Side-chain swaps in a minibinder against a RelE/ParE family toxin

The target was a type II toxin-antitoxin system RelE/ParE family toxin from Aeromicrobium sp.

Target sequence: MSDFRLSSAAEDGIVNILRQSHEVFGERVRLAYEALLTTSLHDAARHRDQPDIAIRRPELGDDVYVWHLRRSRDRSPGGAVKQPRHFVVYKIERDTILIGRVLHDSMELSRHFDDTAWE

Starting binder, 91 residues: MKDKELLKEVKEFKEEIKKRVENGEDPEEVLEDAELFLFEIDLEKYDDIDAKKFKEYAKEARKKGISAKAAIQLYSGFLKDLELILEKKLK

Folding the sequences together gives this model.
């Protein structure tokens, strides 16, 4: 049961993150990061508009939210990624969320995010 | 400041690895933690680091089947290089 959709940009970003982890450090590292990403996407969807949990980023647009992967670290199987530095950018659609990007927290959002992320 | 926070994390992680090795922890577990730590760092942000070359070197070392202990030493050396680069940038 999926509570989220991935934009083309989000899908490409996730694929690239996982490919890089596998190519550089192998299957064990990729699986650890894949588990964290999967948990984070479901967590974002589950908590998407709860006022005391959802974190808004209105500078990116109305109804734009972020979910930092660290918030899902302890719920991820194995808990292997101890210092997550990525976050998910999403919008709320009627009964699901649309994931626009997965970004590293060192990135400046105005330089790495635009309206094409939602396509 | 994110670079200042990263420098603190790098210093702490280097000491953690050193202690875990001295305490005889399973080298495979220490290695996995080091690999995950390094993967999360946006190395391409730092001009003094050839991130592509580091990634290729890590990939080739793994393919050659170096021991976990040897890999830990390789990554400890890289973490020292990263620490020095960050200290220089923050001065």
């Amino acid at each position: 049961m999926s509570d989220f959709r991935l934009s083309s940009a989000a899908e490409d970003g996730i694929v690239n993150i996982l490919r890089q982890s596998h190519e550089v450090f192998g299957e064990r590292v990729r699986l650890a990061y894949e588990a964290l990403l999967t948990t984070s996407l479901h967590d974002a969807a589950r908590h998407r508009d709860q006022p005391d949990i959802a974190i808004r980023r209105p500078e990116l647009g109305d109804d734009v939210y972020v979910w930092h992967l660290r918030r899902s670290r302890d719920r991820s199987p194995g808990g292997a990624v101890k210092q997550p530095r990525h976050f998910v950018v999403y919008k709320i659609e009627r009964d699901t969320i649309l994931i626009g990007r997965v970004l590293h927290d060192s990135m400046e959002l105005s330089r790495h995010f635009d309206d094409t992320a939602w396509e | 400041m994110k670079d200042k926070e990263l420098l603190k994390e790098v210093k702490e992680f280097k000491e953690e690895i050193k202690k875990r090795v001295e305490n005889g922890e399973d080298p495979e577990e220490v290695l996995e933690d080091a690999e995950l730590f390094l993967f999360e760092i946006d190395l391409e942000k730092y001009d003094d680091i050839d991130a592509k070359k580091f990634k290729e070197y890590a990939k080739e070392a793994r393919k050659k089947g170096i021991s976990a202990k040897a890999a830990i030493q390789l990554y400890s050396g890289f973490l020292k290089d990263l620490e020095l680069i960050l200290e220089k940038k923050l001065k």

All structures and binding effects described here were computed, not measured.

Design 1. E9W/D42S gave a predicted interface worse than that of the baseline, the best binder so far and initially the starting sequence. Binder E9 had formed a salt bridge with target R85, and binder D42 had rested against target H104 while hydrogen-bonding to S106. The variant could not be placed reliably. Each swap removed a carboxylate, and either loss may have mattered.

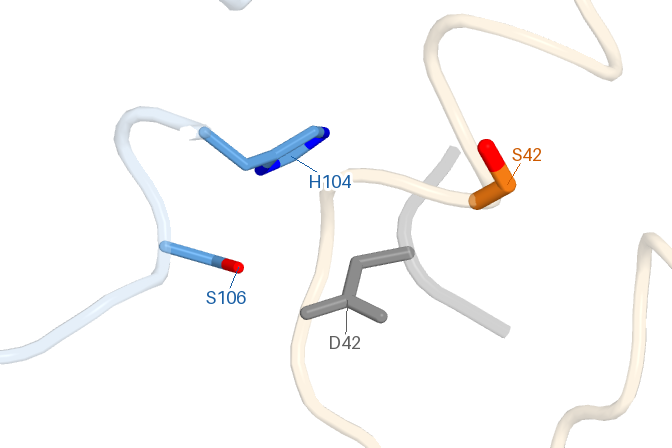
D42S near target H104 and S106, overlaid on the earlier pose, with the old side chain gray, the new one orange and target residues blue. Throughout, dashed lines are the polar contacts of just the one model drawn; the text follows the consensus of the predictions, so the two can differ.

Design 2. D42K/K45Q reduced predicted binding and left the pose uncertain. Both positions lay in a binder loop, where K45 had only grazed target S106. The charge reversal at 42 was the likelier cause, since lysine cannot accept a hydrogen bond as aspartate can.

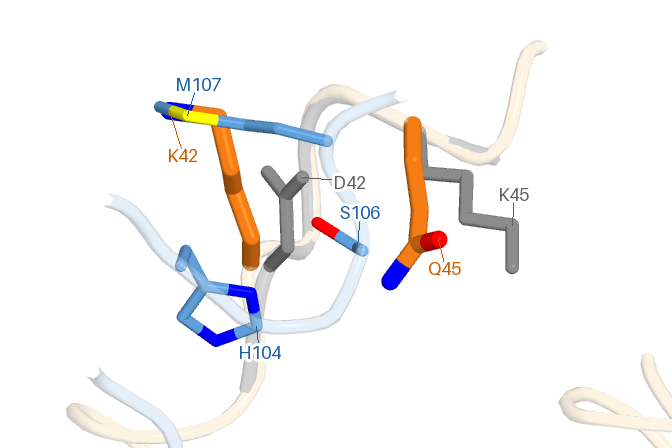
D42K/K45Q with target H104, S106 and M107.

Design 3. With E28R/E40K, predicted affinity fell far below the baseline's, and no dependable pose emerged. In binder helix 2, E28 had been marginal, whereas E40 had packed among target Y33, V81, P84 and R85 and hydrogen-bonded to Y33, H86 and the R85 backbone. The new positive charges, near target R28 and R85, were plausibly repelled.

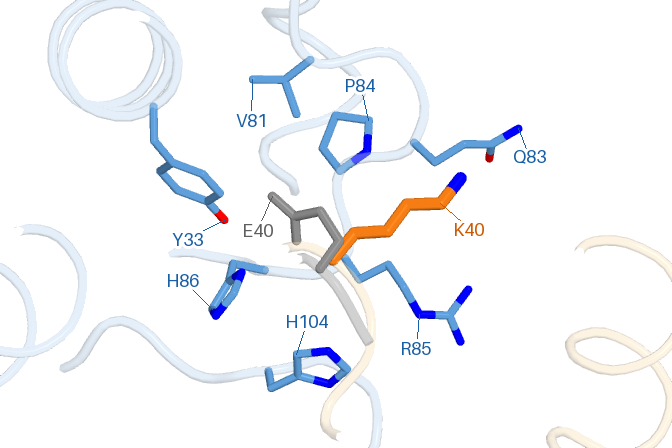
E40K overlaid on the earlier pose, near target Y33, R85 and H86.

Design 4. D33E/E35N/L36Q/K55E greatly diminished predicted affinity, with no settled binding mode. Binder L36 had covered target V29, A32, A80 and V81, a nonpolar patch probably ill-suited to glutamine's amide. Simultaneous changes to the neighbors of target K82 (binder D33), F25 (E35) and V24 (K55) prevented firm attribution.

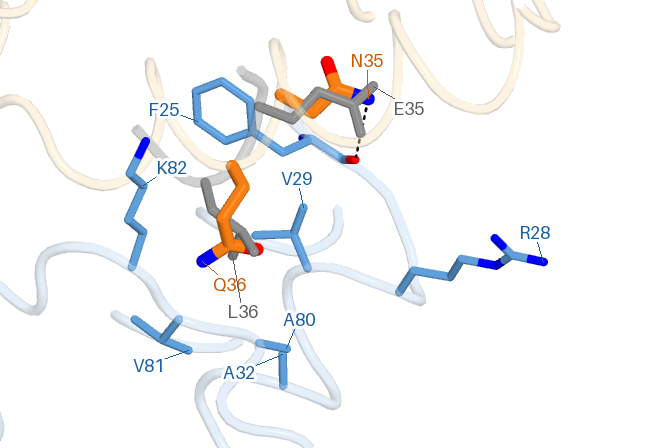
L36Q/E35N with target F25, V29, A32, A80 and V81.

Design 5. The predicted effect of L31D/F39N/A58N/Y75W was strongly unfavorable, and the complex was poorly defined. Binder F39 had spanned target I17, Q20, S21, F25 and Y33, which a small, polar asparagine could hardly cover. Binder Y75 had also met target F25, A58 had only brushed it, and L31 had lacked a steady contact. Losing F39's ring was a plausible cause but was not tested alone.

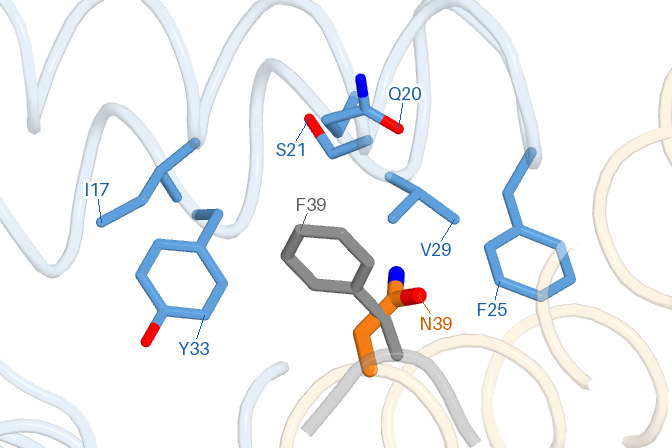
F39N overlaid on the earlier pose, near target I17, S21, F25 and Y33.

Design 6. E35A/K55Y improved the predicted interface and became the baseline. Binder A35 kept glutamate's contact with target F25 but not V29, and Y55, in helix 3, lay against target V24 as lysine had. Binder F39 lost target Q20, and binder E40 lost its hydrogen bond to target Y33. The contacts thus did not explain the gain, although removing charges beside nonpolar residues may have helped.

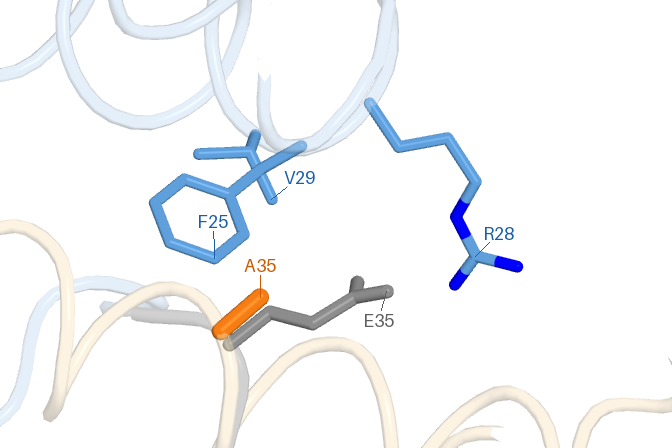
E35A with target F25, R28 and V29.

Design 7. K2E/D33S/A35P/L36I sharply reduced predicted binding, leaving no credible pose. Binder K2 had hydrogen-bonded to the backbone of target D105, while D33 had been peripheral in this baseline. Proline, which lacks a backbone NH, may have distorted helix 2 beside target F25, and isoleucine may have fitted target V29 and V81 less well than leucine.

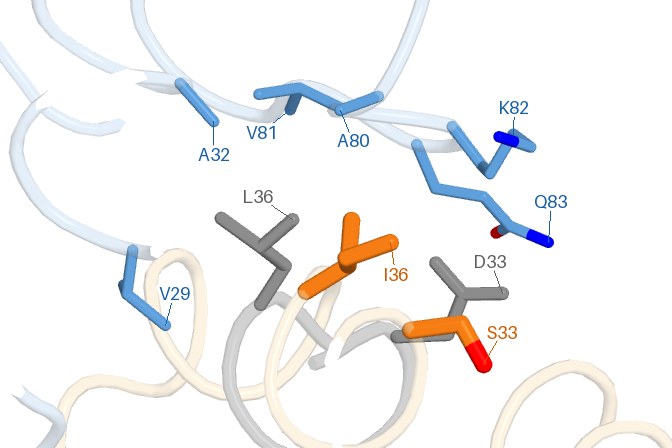
L36I/D33S overlaid on the earlier pose, near target V29, V81 and K82.

Design 8. With E32Y/E40L, predicted affinity rose far above the baseline's, and both swaps were carried forward. Binder E32 had contacted only target R28, forming a salt bridge; tyrosine lay across R28, V29, A32 and A80, while binder E29 took over the bridge. Binder L40 gave up glutamate's side-chain hydrogen bonds and its contacts with target V81 and P84, but kept the packing against Y33 and R85 and a backbone hydrogen bond to H104. Binder L36 lost target A32 and A80, and binder F39 gained target V29. Burying nonpolar surface in place of two charges probably helped, though the swaps were not separated.

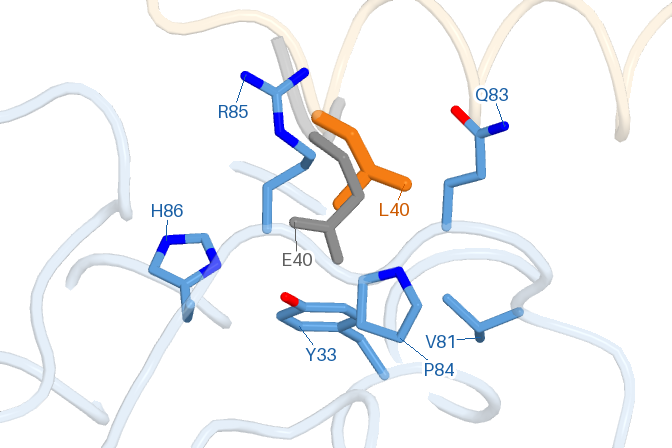
E40L with target Y33, V81, P84, R85 and H86.

Design 9. E29D/Y32L/F39L/L40V left predicted affinity much diminished and the pose unresolved. Every swap shortened a binder side chain at the interface: the partner of target R28, the two aromatic rings flanking target V29, and the leucine against target Y33. The cumulative loss of reach may have loosened the fit of helix 2.

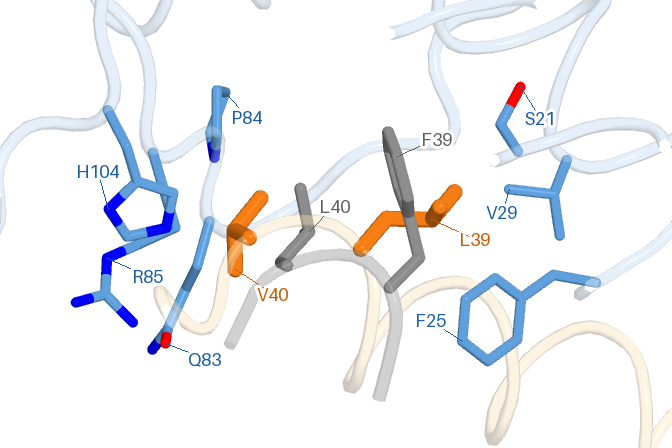
F39L/L40V overlaid on the earlier pose, near target F25, V29 and R85.

Design 10. F13M/D26N/Y32F/A58I had a favorable predicted effect and became the baseline. Binder F32 kept all four of tyrosine's partners, suggesting that the hydroxyl was dispensable. In helix 3, I58 packed against target V24 and F25, where alanine had scarcely reached, although binder F54 lost F25 and Y55 lost target Q20. Binder positions 13 and 26 made no steady target contact before or after. Better filling at 58 was a reasonable, unproven explanation.

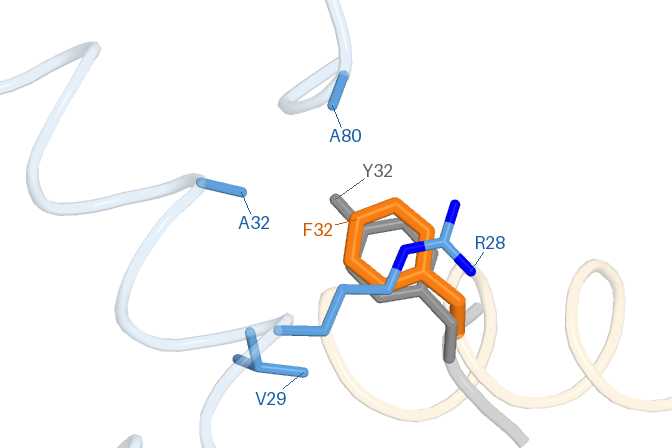
Y32F with target R28, V29, A32 and A80.

Design 11. L36W/Y75N gave a far poorer predicted interface than the baseline, without a reliable pose. Tryptophan may have been too bulky for the space binder L36 had occupied between target V29 and V81. Asparagine also removed the ring that binder helix 4 had set against target F25.

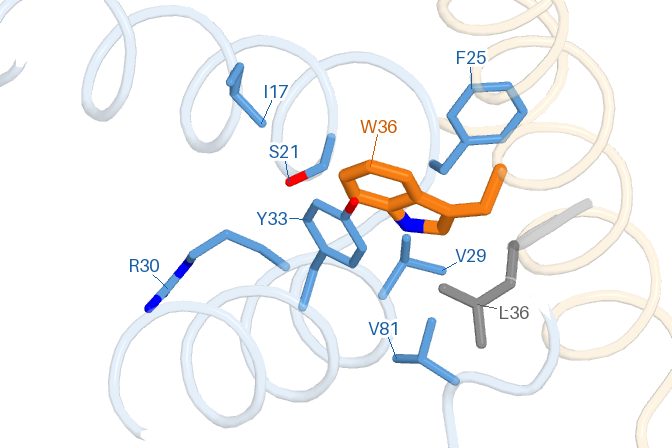
L36W overlaid on the earlier pose, near target V29, Y33 and V81.

Design 12. E9A/F32E/L36K/L40E greatly reduced predicted binding, and the binder found no consistent placement. The swaps removed the salt bridge to target R85 and charged three positions that had packed against target V29, V81 or Y33. The two glutamates restored starting residues, probably undoing the gain of design 8, while lysine at 36 faced nonpolar valines.

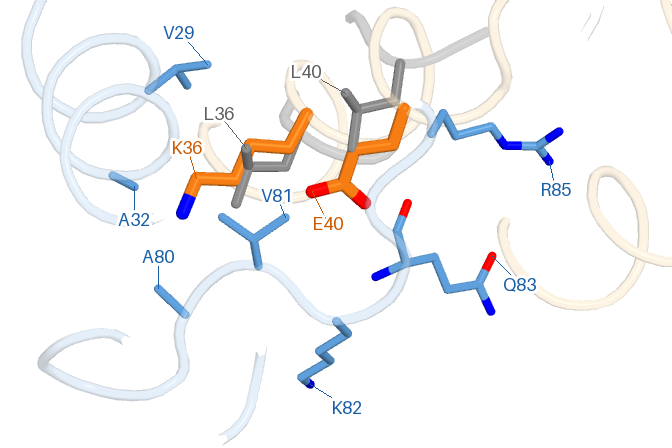
L40E/L36K overlaid on the earlier pose, near target V29, V81 and R85.

Design 13. With A35L/L36K/F39K/L40E, predicted affinity dropped steeply and the pose was indeterminate. Three charges replaced the binder's hydrophobic cover over target I17, F25, V29, Y33 and V81, and would presumably have been costly to bury. Any effect of the larger residue at 35, beside target F25, was masked.

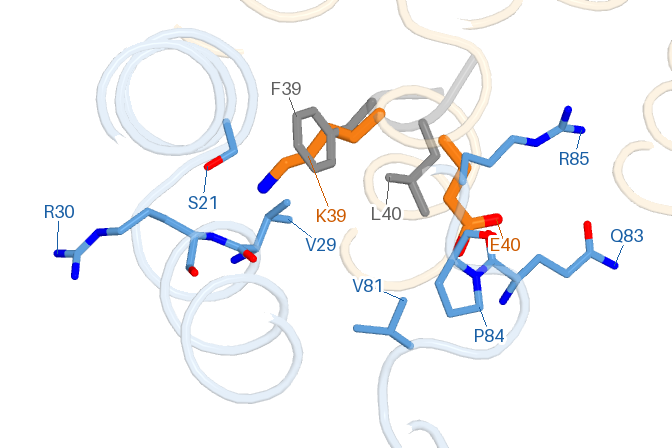
L40E/F39K overlaid on the earlier pose, near target S21, V29 and R85.

Design 14. L36K/L40T markedly diminished predicted affinity, with no trustworthy pose. The two binder leucines, one helical turn apart, had covered target V29, V81, Y33 and R85. Replacing them with a charged and a small polar residue sufficed for the loss, consistent with a preference for hydrophobic packing here.

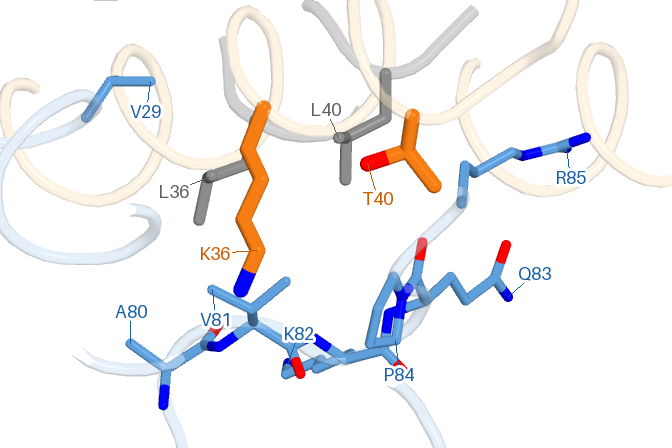
L40T/L36K overlaid on the earlier pose, near target V29, V81 and R85.

Design 15. The computed effect of F32E/L38V was strongly unfavorable, and the binding mode was unclear. Glutamate removed the binder ring lying over target R28, V29, A32 and A80, and valine shortened a side chain that had touched target F25. Glutamate had covered less of this patch in the starting binder, which made F32E the stronger suspect.

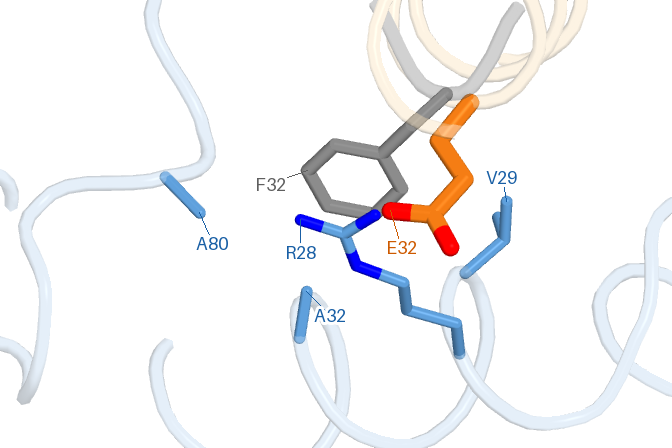
F32E overlaid on the earlier pose, near target R28, V29, A32 and A80.

Design 16. The predicted interface of E9I/F32L was far worse than the baseline's, with no well-supported pose. Isoleucine in binder helix 1 could not keep the salt bridge to target R85, and leucine offered less surface than phenylalanine to the patch around target V29. This pair alone could not show which mattered.

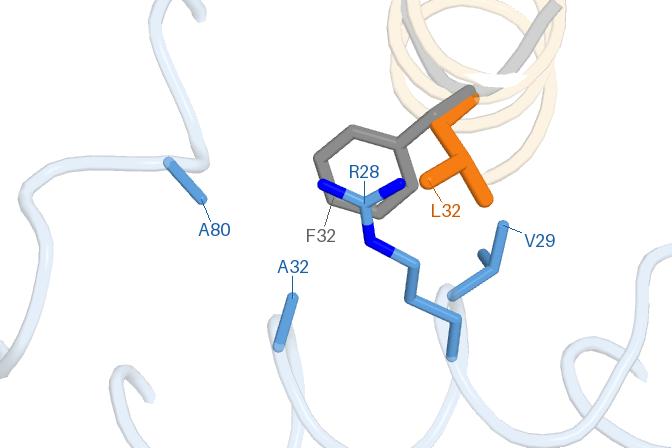
F32L overlaid on the earlier pose, near target R28, V29, A32 and A80.

Design 17. L38V/K59Y reduced predicted binding. Binder V38 still touched target F25, although binder I58 no longer did. Binder K59 had packed and formed a salt bridge with target E23, whereas tyrosine only skimmed E23 and V24. The lost charge pair probably contributed. The milder decline also suggested that L38V alone did not account for design 15.

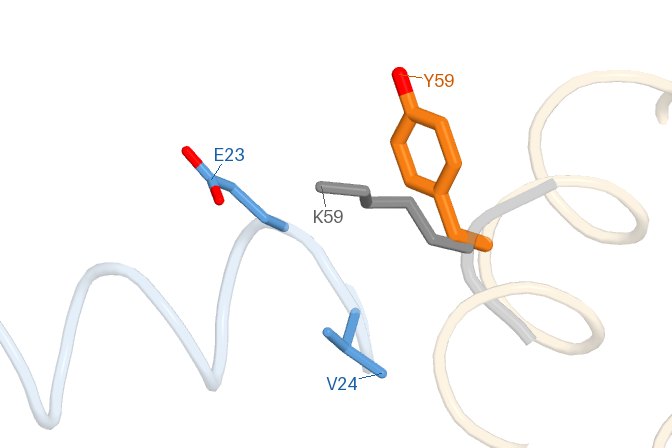
K59Y with target E23 and V24.

Design 18. With K2S/F32L, predicted affinity roughly matched that of the baseline, which was kept. Binder S2 lost the hydrogen bond to target D105. Binder L32 retained target R28 and V29 but not A32 or A80, while L36 regained target A32 and D42 packed against target S106. Leucine therefore appeared tolerable at 32, pointing to E9I as the likelier cause in design 16.

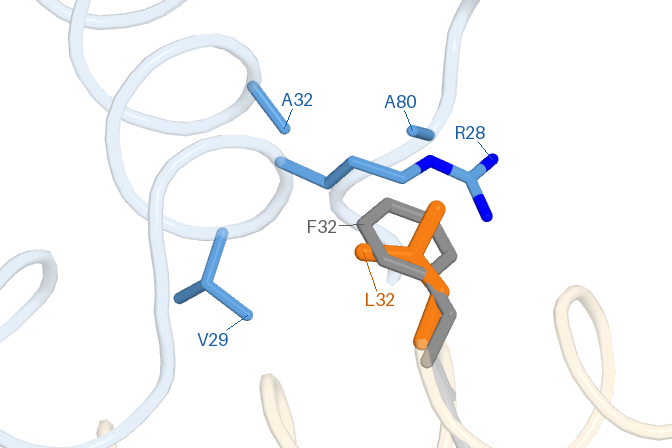
F32L with target R28, V29, A32 and A80.

Design 10 was the best overall, carrying F13M/D26N/E32F/E35A/E40L/K55Y/A58I relative to the start. Its predicted binding was far better than the starting binder's, and its interface was modelled with confidence.

Final sequence: MKDKELLKEVKEMKEEIKKRVENGENPEEVLFDAALFLFLIDLEKYDDIDAKKFYEYIKEARKKGISAKAAIQLYSGFLKDLELILEKKLK

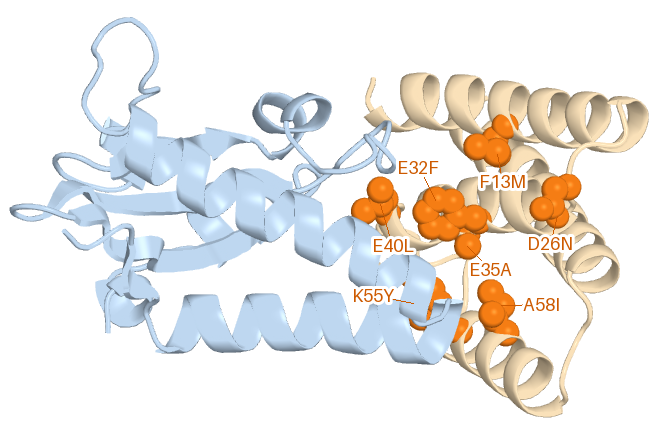
The final complex, with the target pale blue, the binder pale orange and side chains that differ from the start as orange spheres.

The predictions favored a hydrophobic face on binder helix 2: an aromatic residue, or possibly leucine, at 32 over target R28 and V29; leucine at 36 against V29 and V81; phenylalanine at 39 among I17, F25 and Y33; and leucine at 40 against Y33 and R85. Target F25 was further enclosed by binder A35, L38, Y55, I58, R62 and Y75. At the rim, the favored binders kept complementary charges, with binder E9, E29, D33 and K59 pairing with target R85, R28, K82 and E23, respectively, and binder D42 hydrogen-bonding to target S106.

The predictions argued against lysine or small polar residues at 36, 39 and 40, returning to glutamate at 32, tryptophan at 36, proline within helix 2, and removing the acids at 9 and 42. Because every design combined swaps, these preferences for individual positions remained inferences.